Mutating an antibody Fv against a bacterial TfoX N-terminal domain protein

The target is a bacterial protein containing a TfoX N-terminal domain.

Target sequence: MKTPASSNRPRPDPEFPAWVCEQLAELPALKSRPMFGAHGLYSGETFFGIVWQGTLYFRTSPATVADYDAADAGWFQPNPQQALKTYREVPTKVLDHRATLVAWARRALVS

Starting Fv: VH: EVQLQQSGAELVKPGASVKLSCTASGFSIYSYGMHWVKQRPEQGLEWIGRIDLKDRDIKYDPKFQGKATITADTSSNSAYLQLSSLTSEDTAVYYCSREQPVIGLDYWGQGTLVTVSA VL: DIQMTQSPSSLSASLGGKVTITCKASQDIYEFLAWYQHKPGKGPRLLIHYADFLQPGIPSRFSGSGSGRDYSFSISNLEPEDIATYYCLQILDSWTFGGGTKLEIK

Structure prediction before any mutation:
């Protein structure tokens, strides 16, 4: 089983949503639900992220967006006509550190 | 040019089954979720379900569990809706549509009328 | 299941006027909502997605807004071609249409 344990390792497409859920398992009532060809991430009833084609995006707020800007994070753009600028790509260095990833996810939950 | 061509109208008896087809051109059904939507006479639109071959995801509205079966075939570039144990409540126009992520159902077929009559 | 309550079920308005249609979701749907126009004998036509983004080729007199559970759709400067039934659709989970609004113009 391949995991994104380093920035250069390919992420397994069919298993990446499950891997993300494993990293975030300490969040209360974490679940992944299918949505429009992606996976939506929830803690309880709070939707906070999207897993799309092997990439993780978190919902941002004015309180969090500056950290994504500093990392030059991309936007969720599933089509050429529109980027959903509220949803930003989780930087690889955040994804590679479970504790940091959980901290960023908790900030997305309070957005 | 994206097009969804649906099979012709069906007149069927109660208790029978019917299988409707929706053939895509201008894109591969492997790459897009394909949906089915029902509209009874003088009624609103009801979502039946979807199939996404790339993600191996098939989902139905609970009202259609056991009634509808959605399949797809990449070799014919077609999606299918099978309706079983037909009753008068199944008399409706059935639409297929293509999912575009975030956008919704961006291209639609012309609809197939199914009439269930004794 | 996410329920969508669309209001009103029908309405009648004058040419050149403005109408507003609402959809209320049973839970937050995070702007994953589209608006459709449906005329008899044709497939539905996508007008607006992600609550307020107008599809290419759709006139700017159509607009959408909203967040959370509460969404609105408006048509200004009503024209005869706007006679149709309009639907919202939530696409967050298990996709649900609103009940529809029949628009008549006098």

The site spans strands and loops, with hydrophobic residues such as Met35, Phe36, Phe47, Trp52, Phe76 and Leu84 alongside polar Arg33, Arg59, Asn79 and Gln82. Binder residues are marked HC (heavy chain) or LC (light chain), and unmarked residues belong to the target. Numbering is sequential along each chain and follows no antibody scheme. All structures and outcomes here come from computation, and none from measurement.

Step 1. The mutation modeled here is HC p.Tyr32His, in CDR-H1, and it appears to enhance binding over the starting design. Neither side chain steadily touches the target, although HC Pro101 gains a backbone hydrogen bond to Asn79. Any benefit is probably indirect, perhaps through the position of CDR-H3. The mutation is kept.

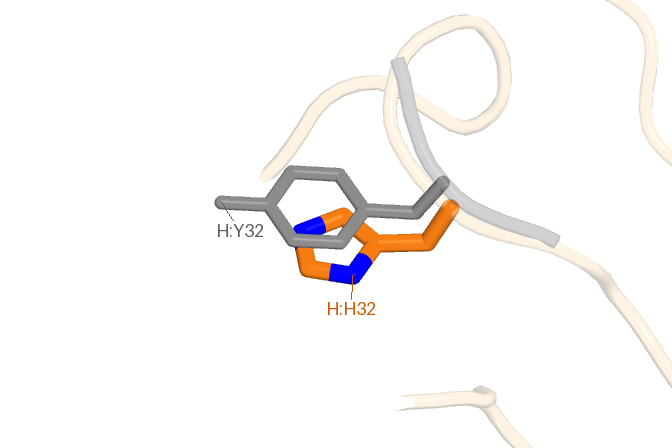
HC p.Tyr32His has no target residue near enough to draw; close-ups show old side chains in gray, new ones in orange and target residues in blue. In every panel, a dashed line is a polar contact in that particular model; only those that persist from model to model count as bonds in the text.

Step 2. Carrying HC p.Pro101Ile in CDR-H3, the binder forms a stronger predicted interaction than the best design so far. Proline lies against Phe36, Trp52 and Pro78. Isoleucine preserves these contacts and the bond to Asn79, and also reaches Phe76. HC Glu99 gains a hydrogen bond to the Phe36 backbone, while HC Val102 loses Pro78. The branched side chain plausibly fills this aromatic patch better, and it is carried forward.

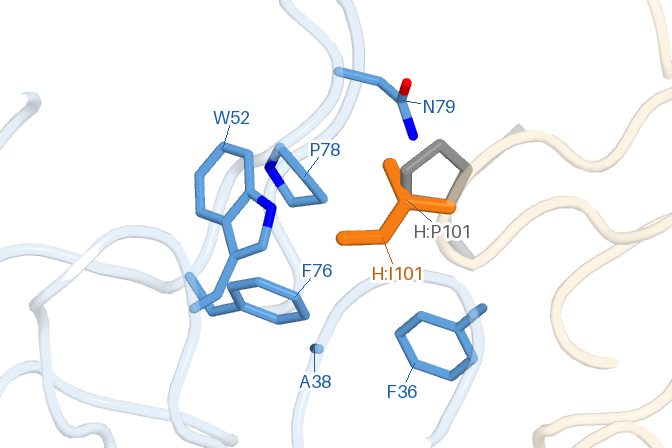
HC p.Pro101Ile with Phe36, Trp52, Phe76, Pro78 and Asn79.

Step 3. When HC p.Ile101Tyr, LC p.Phe53Lys and LC p.Leu92Ala are applied together, predicted binding weakens sharply. The original residues cover the Trp52 patch, Gln82 and Phe47, respectively, but the variant has no reliable pose for comparison. Crowding by tyrosine or lost packing at the LC positions could contribute, and no single mutation can be blamed. All are discarded.

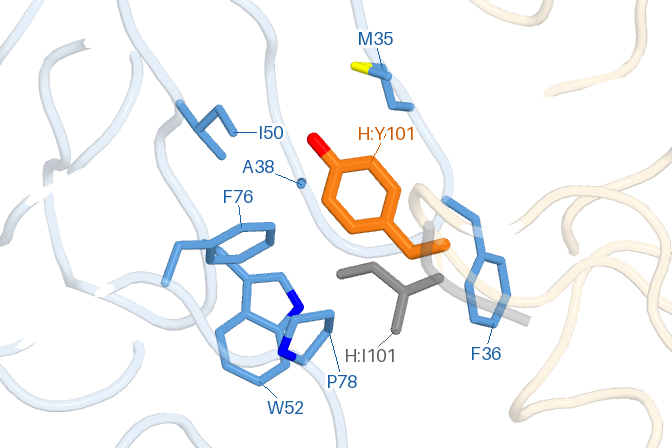
HC p.Ile101Tyr with Phe36, Trp52, Phe76 and Pro78.

Step 4. HC p.Ile103Glu leaves the predicted hold on the target about as it was. Both residues only graze Asn79, so this CDR-H3 position may be exposed enough to accept a charge. HC Val102 regains Pro78, while HC Gln100 and HC Ile101 lose their hydrogen bonds to Asn79 and LC Trp95 loses Phe36. Isoleucine stays.

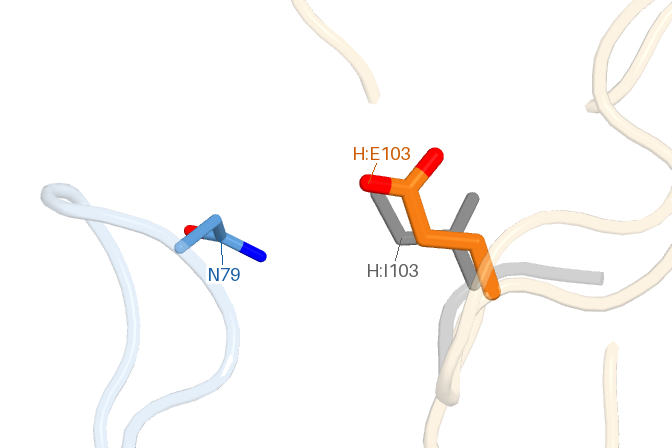
HC p.Ile103Glu beside Asn79.

Step 5. Modeled next is HC p.Glu99Gly, which appears to impair binding. Glutamate rests against Phe36 and hydrogen bonds to the backbone of Phe36 and Gly37, whereas glycine hardly reaches Phe36. HC Arg50 and HC Asp52 now meet that ring, but HC Ile101 loses Phe36 and Trp52. Removing the side chain may leave CDR-H3 too flexible, so glutamate is retained.

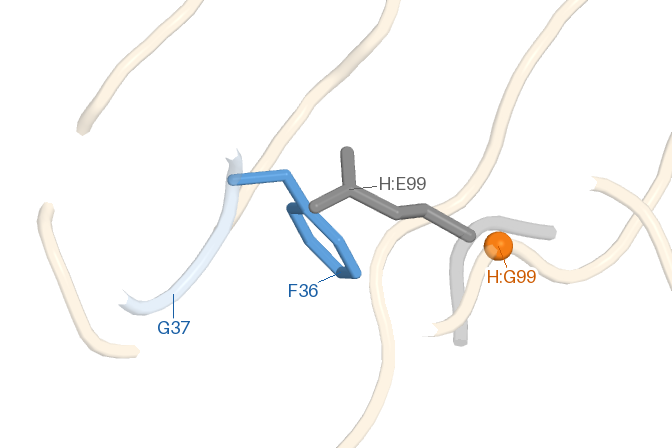
HC p.Glu99Gly with Phe36 and Gly37.

Step 6. With LC p.Phe53Leu in CDR-L2, the computed interaction is weaker than that of the best design so far. Phenylalanine lies against Gln82, but leucine finds no steady partner, and the HC Ile101 backbone bond to Asn79 disappears. A flat ring may suit the glutamine better than a branched side chain does. The mutation is dropped.

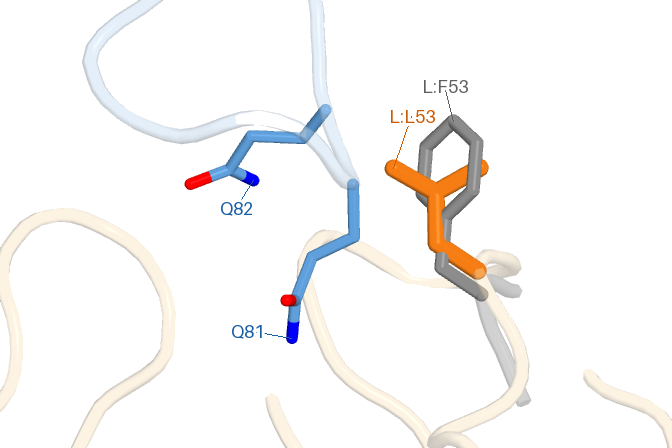
LC p.Phe53Leu with Gln81 and Gln82.

Step 7. Once HC p.Ser31Asp, LC p.Ser94Gly and LC p.Trp95Val are applied, binding should strengthen. HC position 31 stays clear of the target, and LC position 94 gives up a faint contact with Arg33. Valine, like tryptophan, meets Phe36, and HC His35 and HC Leu105 now join it. Meanwhile HC Ile101 loses Phe36, HC Glu99 loses its bond to that residue's backbone, and HC Asp57 loses Pro34. The smaller valine may let Phe36 settle between the chains, but the credit belongs to the set, which is carried forward whole.

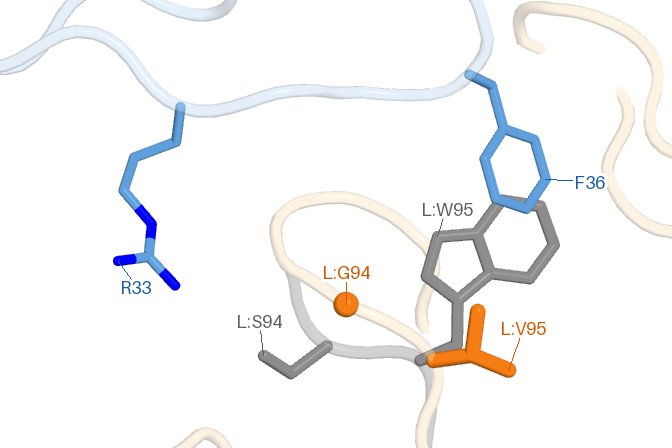
LC p.Trp95Val and LC p.Ser94Gly with Arg33 and Phe36.

Step 8. HC p.Gly104Lys leaves the modeled hold much looser. Glycine just brushes Phe36, and lysine makes only glancing contacts with Phe36, Asn79 and Gln82. HC Glu99 and HC Val102 gain bonds to the Phe36 backbone, but the hydrogen bonds to Asn79 vanish and HC Ile101 leaves Phe76. CDR-H3 may need glycine's small size or backbone freedom here, and glycine remains.

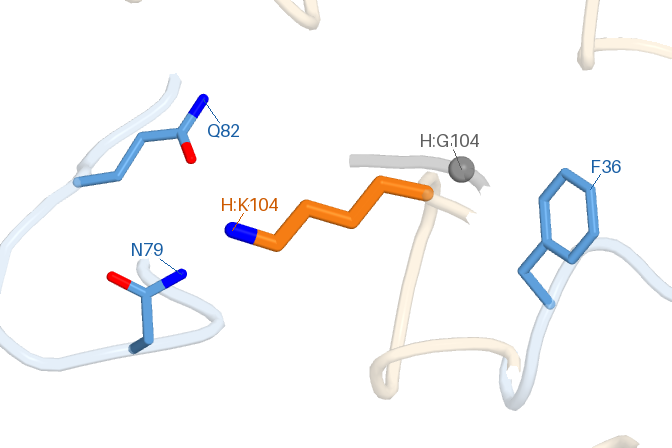
HC p.Gly104Lys with Phe36, Asn79 and Gln82.

Step 9. The mutation modeled here is LC p.Gln27Met, and binding appears essentially unaffected. Glutamine has no steady partner, and methionine only skims Glu45. This CDR-L1 position seems too peripheral for a hydrophobic side chain to bury much surface. It is not adopted.

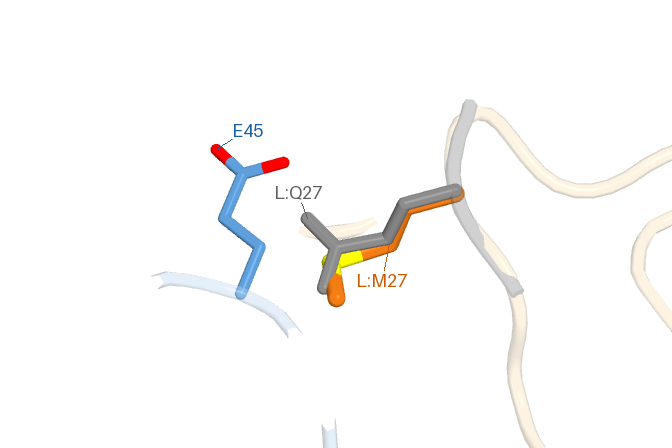
LC p.Gln27Met near Glu45.

Step 10. Carrying LC p.Tyr30Arg, the binder forms a far weaker predicted interaction than the best design so far. Like tyrosine, this CDR-L1 arginine packs against Phe47 and Arg59 and hydrogen bonds to the Phe47 backbone. However, it puts a positive charge beside Arg59, so repulsion is a likely cause. CDR-H3 contacts also shift, with HC Ile101 losing Phe76 and Pro78 as HC Ile103 gains Pro78 and Gln82. Tyrosine stays.

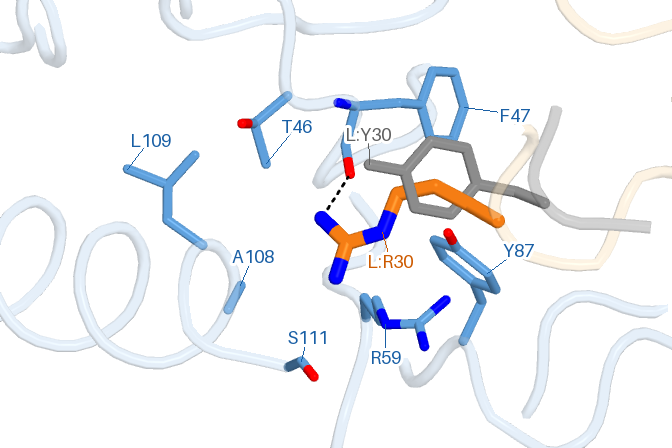
LC p.Tyr30Arg with Phe47, Arg59 and Tyr87.

Step 11. When HC p.Glu99Ser, HC p.Gln100Arg and LC p.Asp52Ser are applied, binding should persist largely unchanged. Serine still meets Phe36, arginine takes over the hydrogen bond to Asn79, and LC position 52 remains out of contact. HC Leu105 loses Phe36. In this combination, HC position 99 manages with a small side chain and no negative charge. The set is not kept.

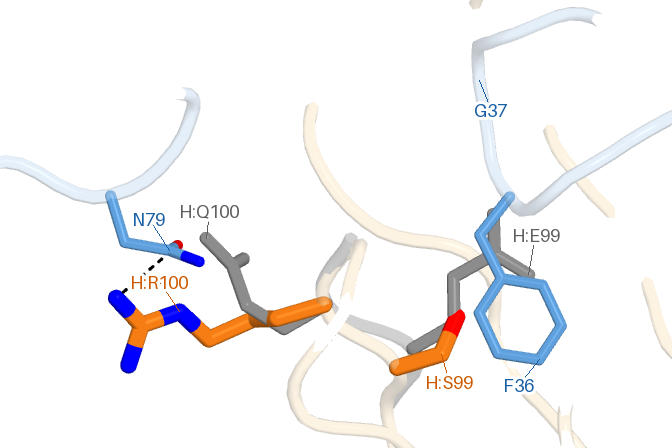
HC p.Gln100Arg and HC p.Glu99Ser with Phe36, Gly37 and Asn79.

Step 12. Together, HC p.Ile101Thr, HC p.Leu105Trp and LC p.Phe53His leave the predicted hold roughly as it was. Threonine keeps Trp52 and adds Gly37, but gives up Phe76, Pro78 and the bond to Asn79. Tryptophan, like leucine, meets Phe36, while histidine trades Gln82 for faint contacts with Ala83 and Leu84. New packing of HC Val102 against Met35, and of HC Ile103 against Pro78 and Gln82, may offset the losses. The best design so far stands.

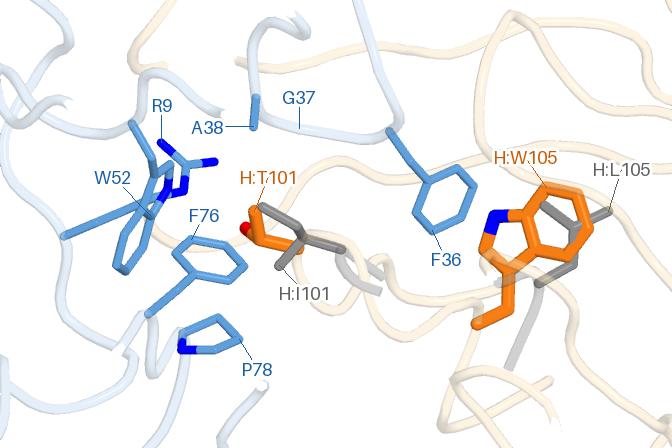
HC p.Ile101Thr and HC p.Leu105Trp with Phe36, Gly37, Trp52, Phe76 and Pro78.

Step 13. Modeled in this case is LC p.Phe32Arg, which appears to impair binding severely. This CDR-L1 phenylalanine nests among Met35, Phe47, Leu84 and Tyr87. The variant yields no trustworthy pose, but burying a charge in such a hydrophobic pocket would probably be costly. The mutation is rejected.

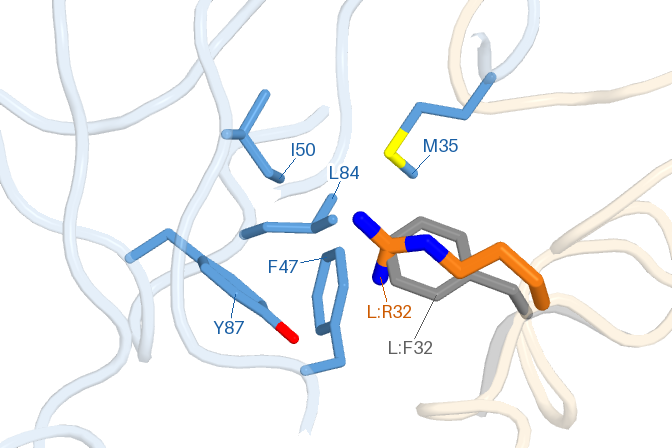
LC p.Phe32Arg, laid onto the earlier design's pose, with Met35, Phe47, Leu84 and Tyr87.

Step 14. With LC p.Phe32Met, the computed interaction is far weaker than that of the best design so far. Methionine retains Met35 but loses Phe47, Leu84 and Tyr87, and the CDR-H3 hydrogen bonds to Asn79 go too. Hydrophobicity alone seems insufficient, as a slender, flexible chain covers less of the pocket than a ring. Phenylalanine is retained.

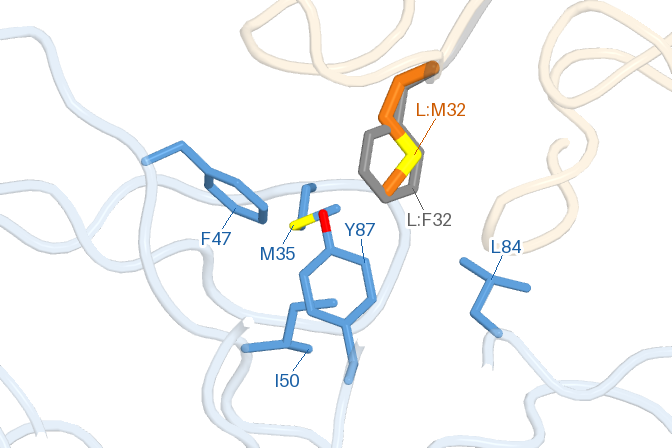
LC p.Phe32Met with Met35, Phe47, Leu84 and Tyr87.

Step 15. When HC p.Ile101Tyr, LC p.Tyr30Phe and LC p.Phe32Val are applied, binding should weaken greatly. No pose can be assigned with confidence. The mutations add bulk at the Trp52 patch, remove a hydroxyl near Phe47, and shrink the residue in the Met35 pocket. The valine is a suspect given steps 13 and 14, but its effect is not isolated. None is kept.

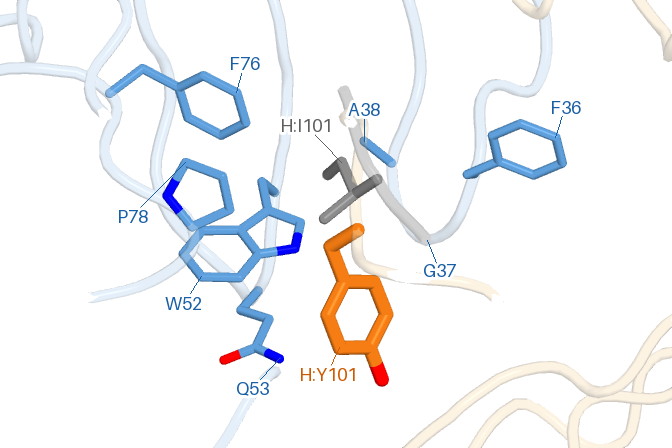
HC p.Ile101Tyr with Phe36, Trp52, Phe76 and Pro78.

Step 16. LC p.Phe32Ile leaves the predicted hold much looser. The ring's contacts with Met35, Phe47, Leu84 and Tyr87 have no dependable pose to be compared with. Isoleucine is hydrophobic but shorter and branched, which again suggests that the pocket depends on the ring's size and shape. It is discarded.

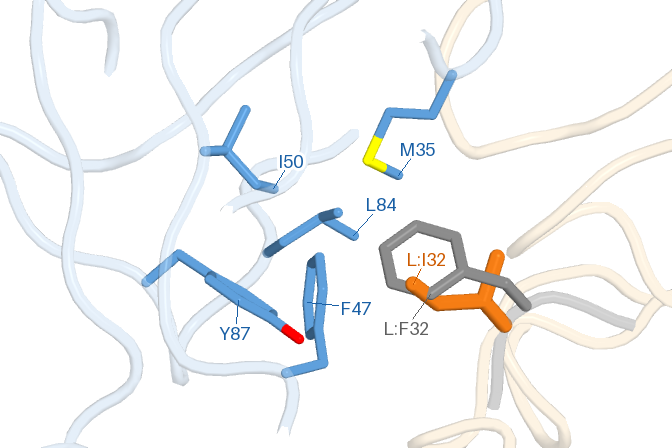
LC p.Phe32Ile with Met35, Phe47, Leu84 and Tyr87.

The best design overall comes from step 7 and carries HC p.Ser31Asp, HC p.Tyr32His, HC p.Pro101Ile, LC p.Ser94Gly and LC p.Trp95Val. It is predicted to bind far better than the starting design, with a confidently modeled interface.

Final Fv: VH: EVQLQQSGAELVKPGASVKLSCTASGFSIYDHGMHWVKQRPEQGLEWIGRIDLKDRDIKYDPKFQGKATITADTSSNSAYLQLSSLTSEDTAVYYCSREQIVIGLDYWGQGTLVTVSA VL: DIQMTQSPSSLSASLGGKVTITCKASQDIYEFLAWYQHKPGKGPRLLIHYADFLQPGIPSRFSGSGSGRDYSFSISNLEPEDIATYYCLQILDGVTFGGGTKLEIK

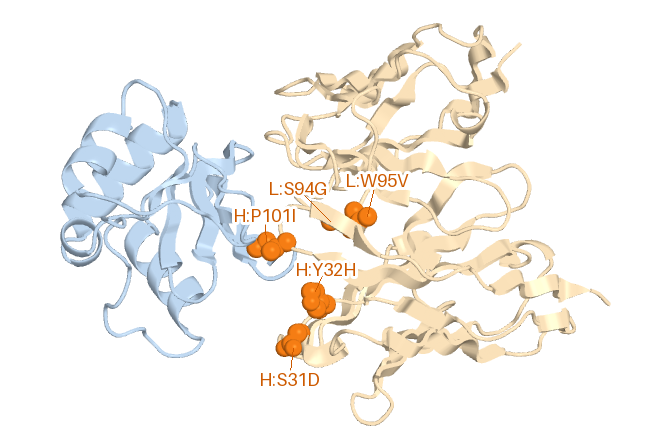
The final complex, with the target pale blue, the binder pale orange and side chains that differ from the start as orange spheres.

For this target, the predictions favor phenylalanine at LC position 32, filling the pocket of Met35, Phe47, Leu84 and Tyr87, and tyrosine at LC position 30, against Phe47 and Arg59. They favor isoleucine over proline at HC position 101, against Trp52, Phe76 and Pro78, and phenylalanine over leucine at LC position 53, against Gln82. Phe36 is enclosed by HC His35, HC Glu99, HC Leu105, LC Ile91 and LC Val95, though the valine's benefit is seen only in combination. Polar support comes from HC Gln100 and the HC Ile101 backbone at Asn79, LC His49 at Gln82, and the salt bridge from LC Asp93 to Arg33.

The predictions disfavor nonaromatic replacements for LC Phe32, a positive charge beside Arg59, lysine in place of HC Gly104, and glycine at HC position 99. Tyrosine at HC position 101 is doubtful, as it appears only in combinations that fare poorly. HC position 103 and LC position 27 tolerate the changes tried, without predicted gain.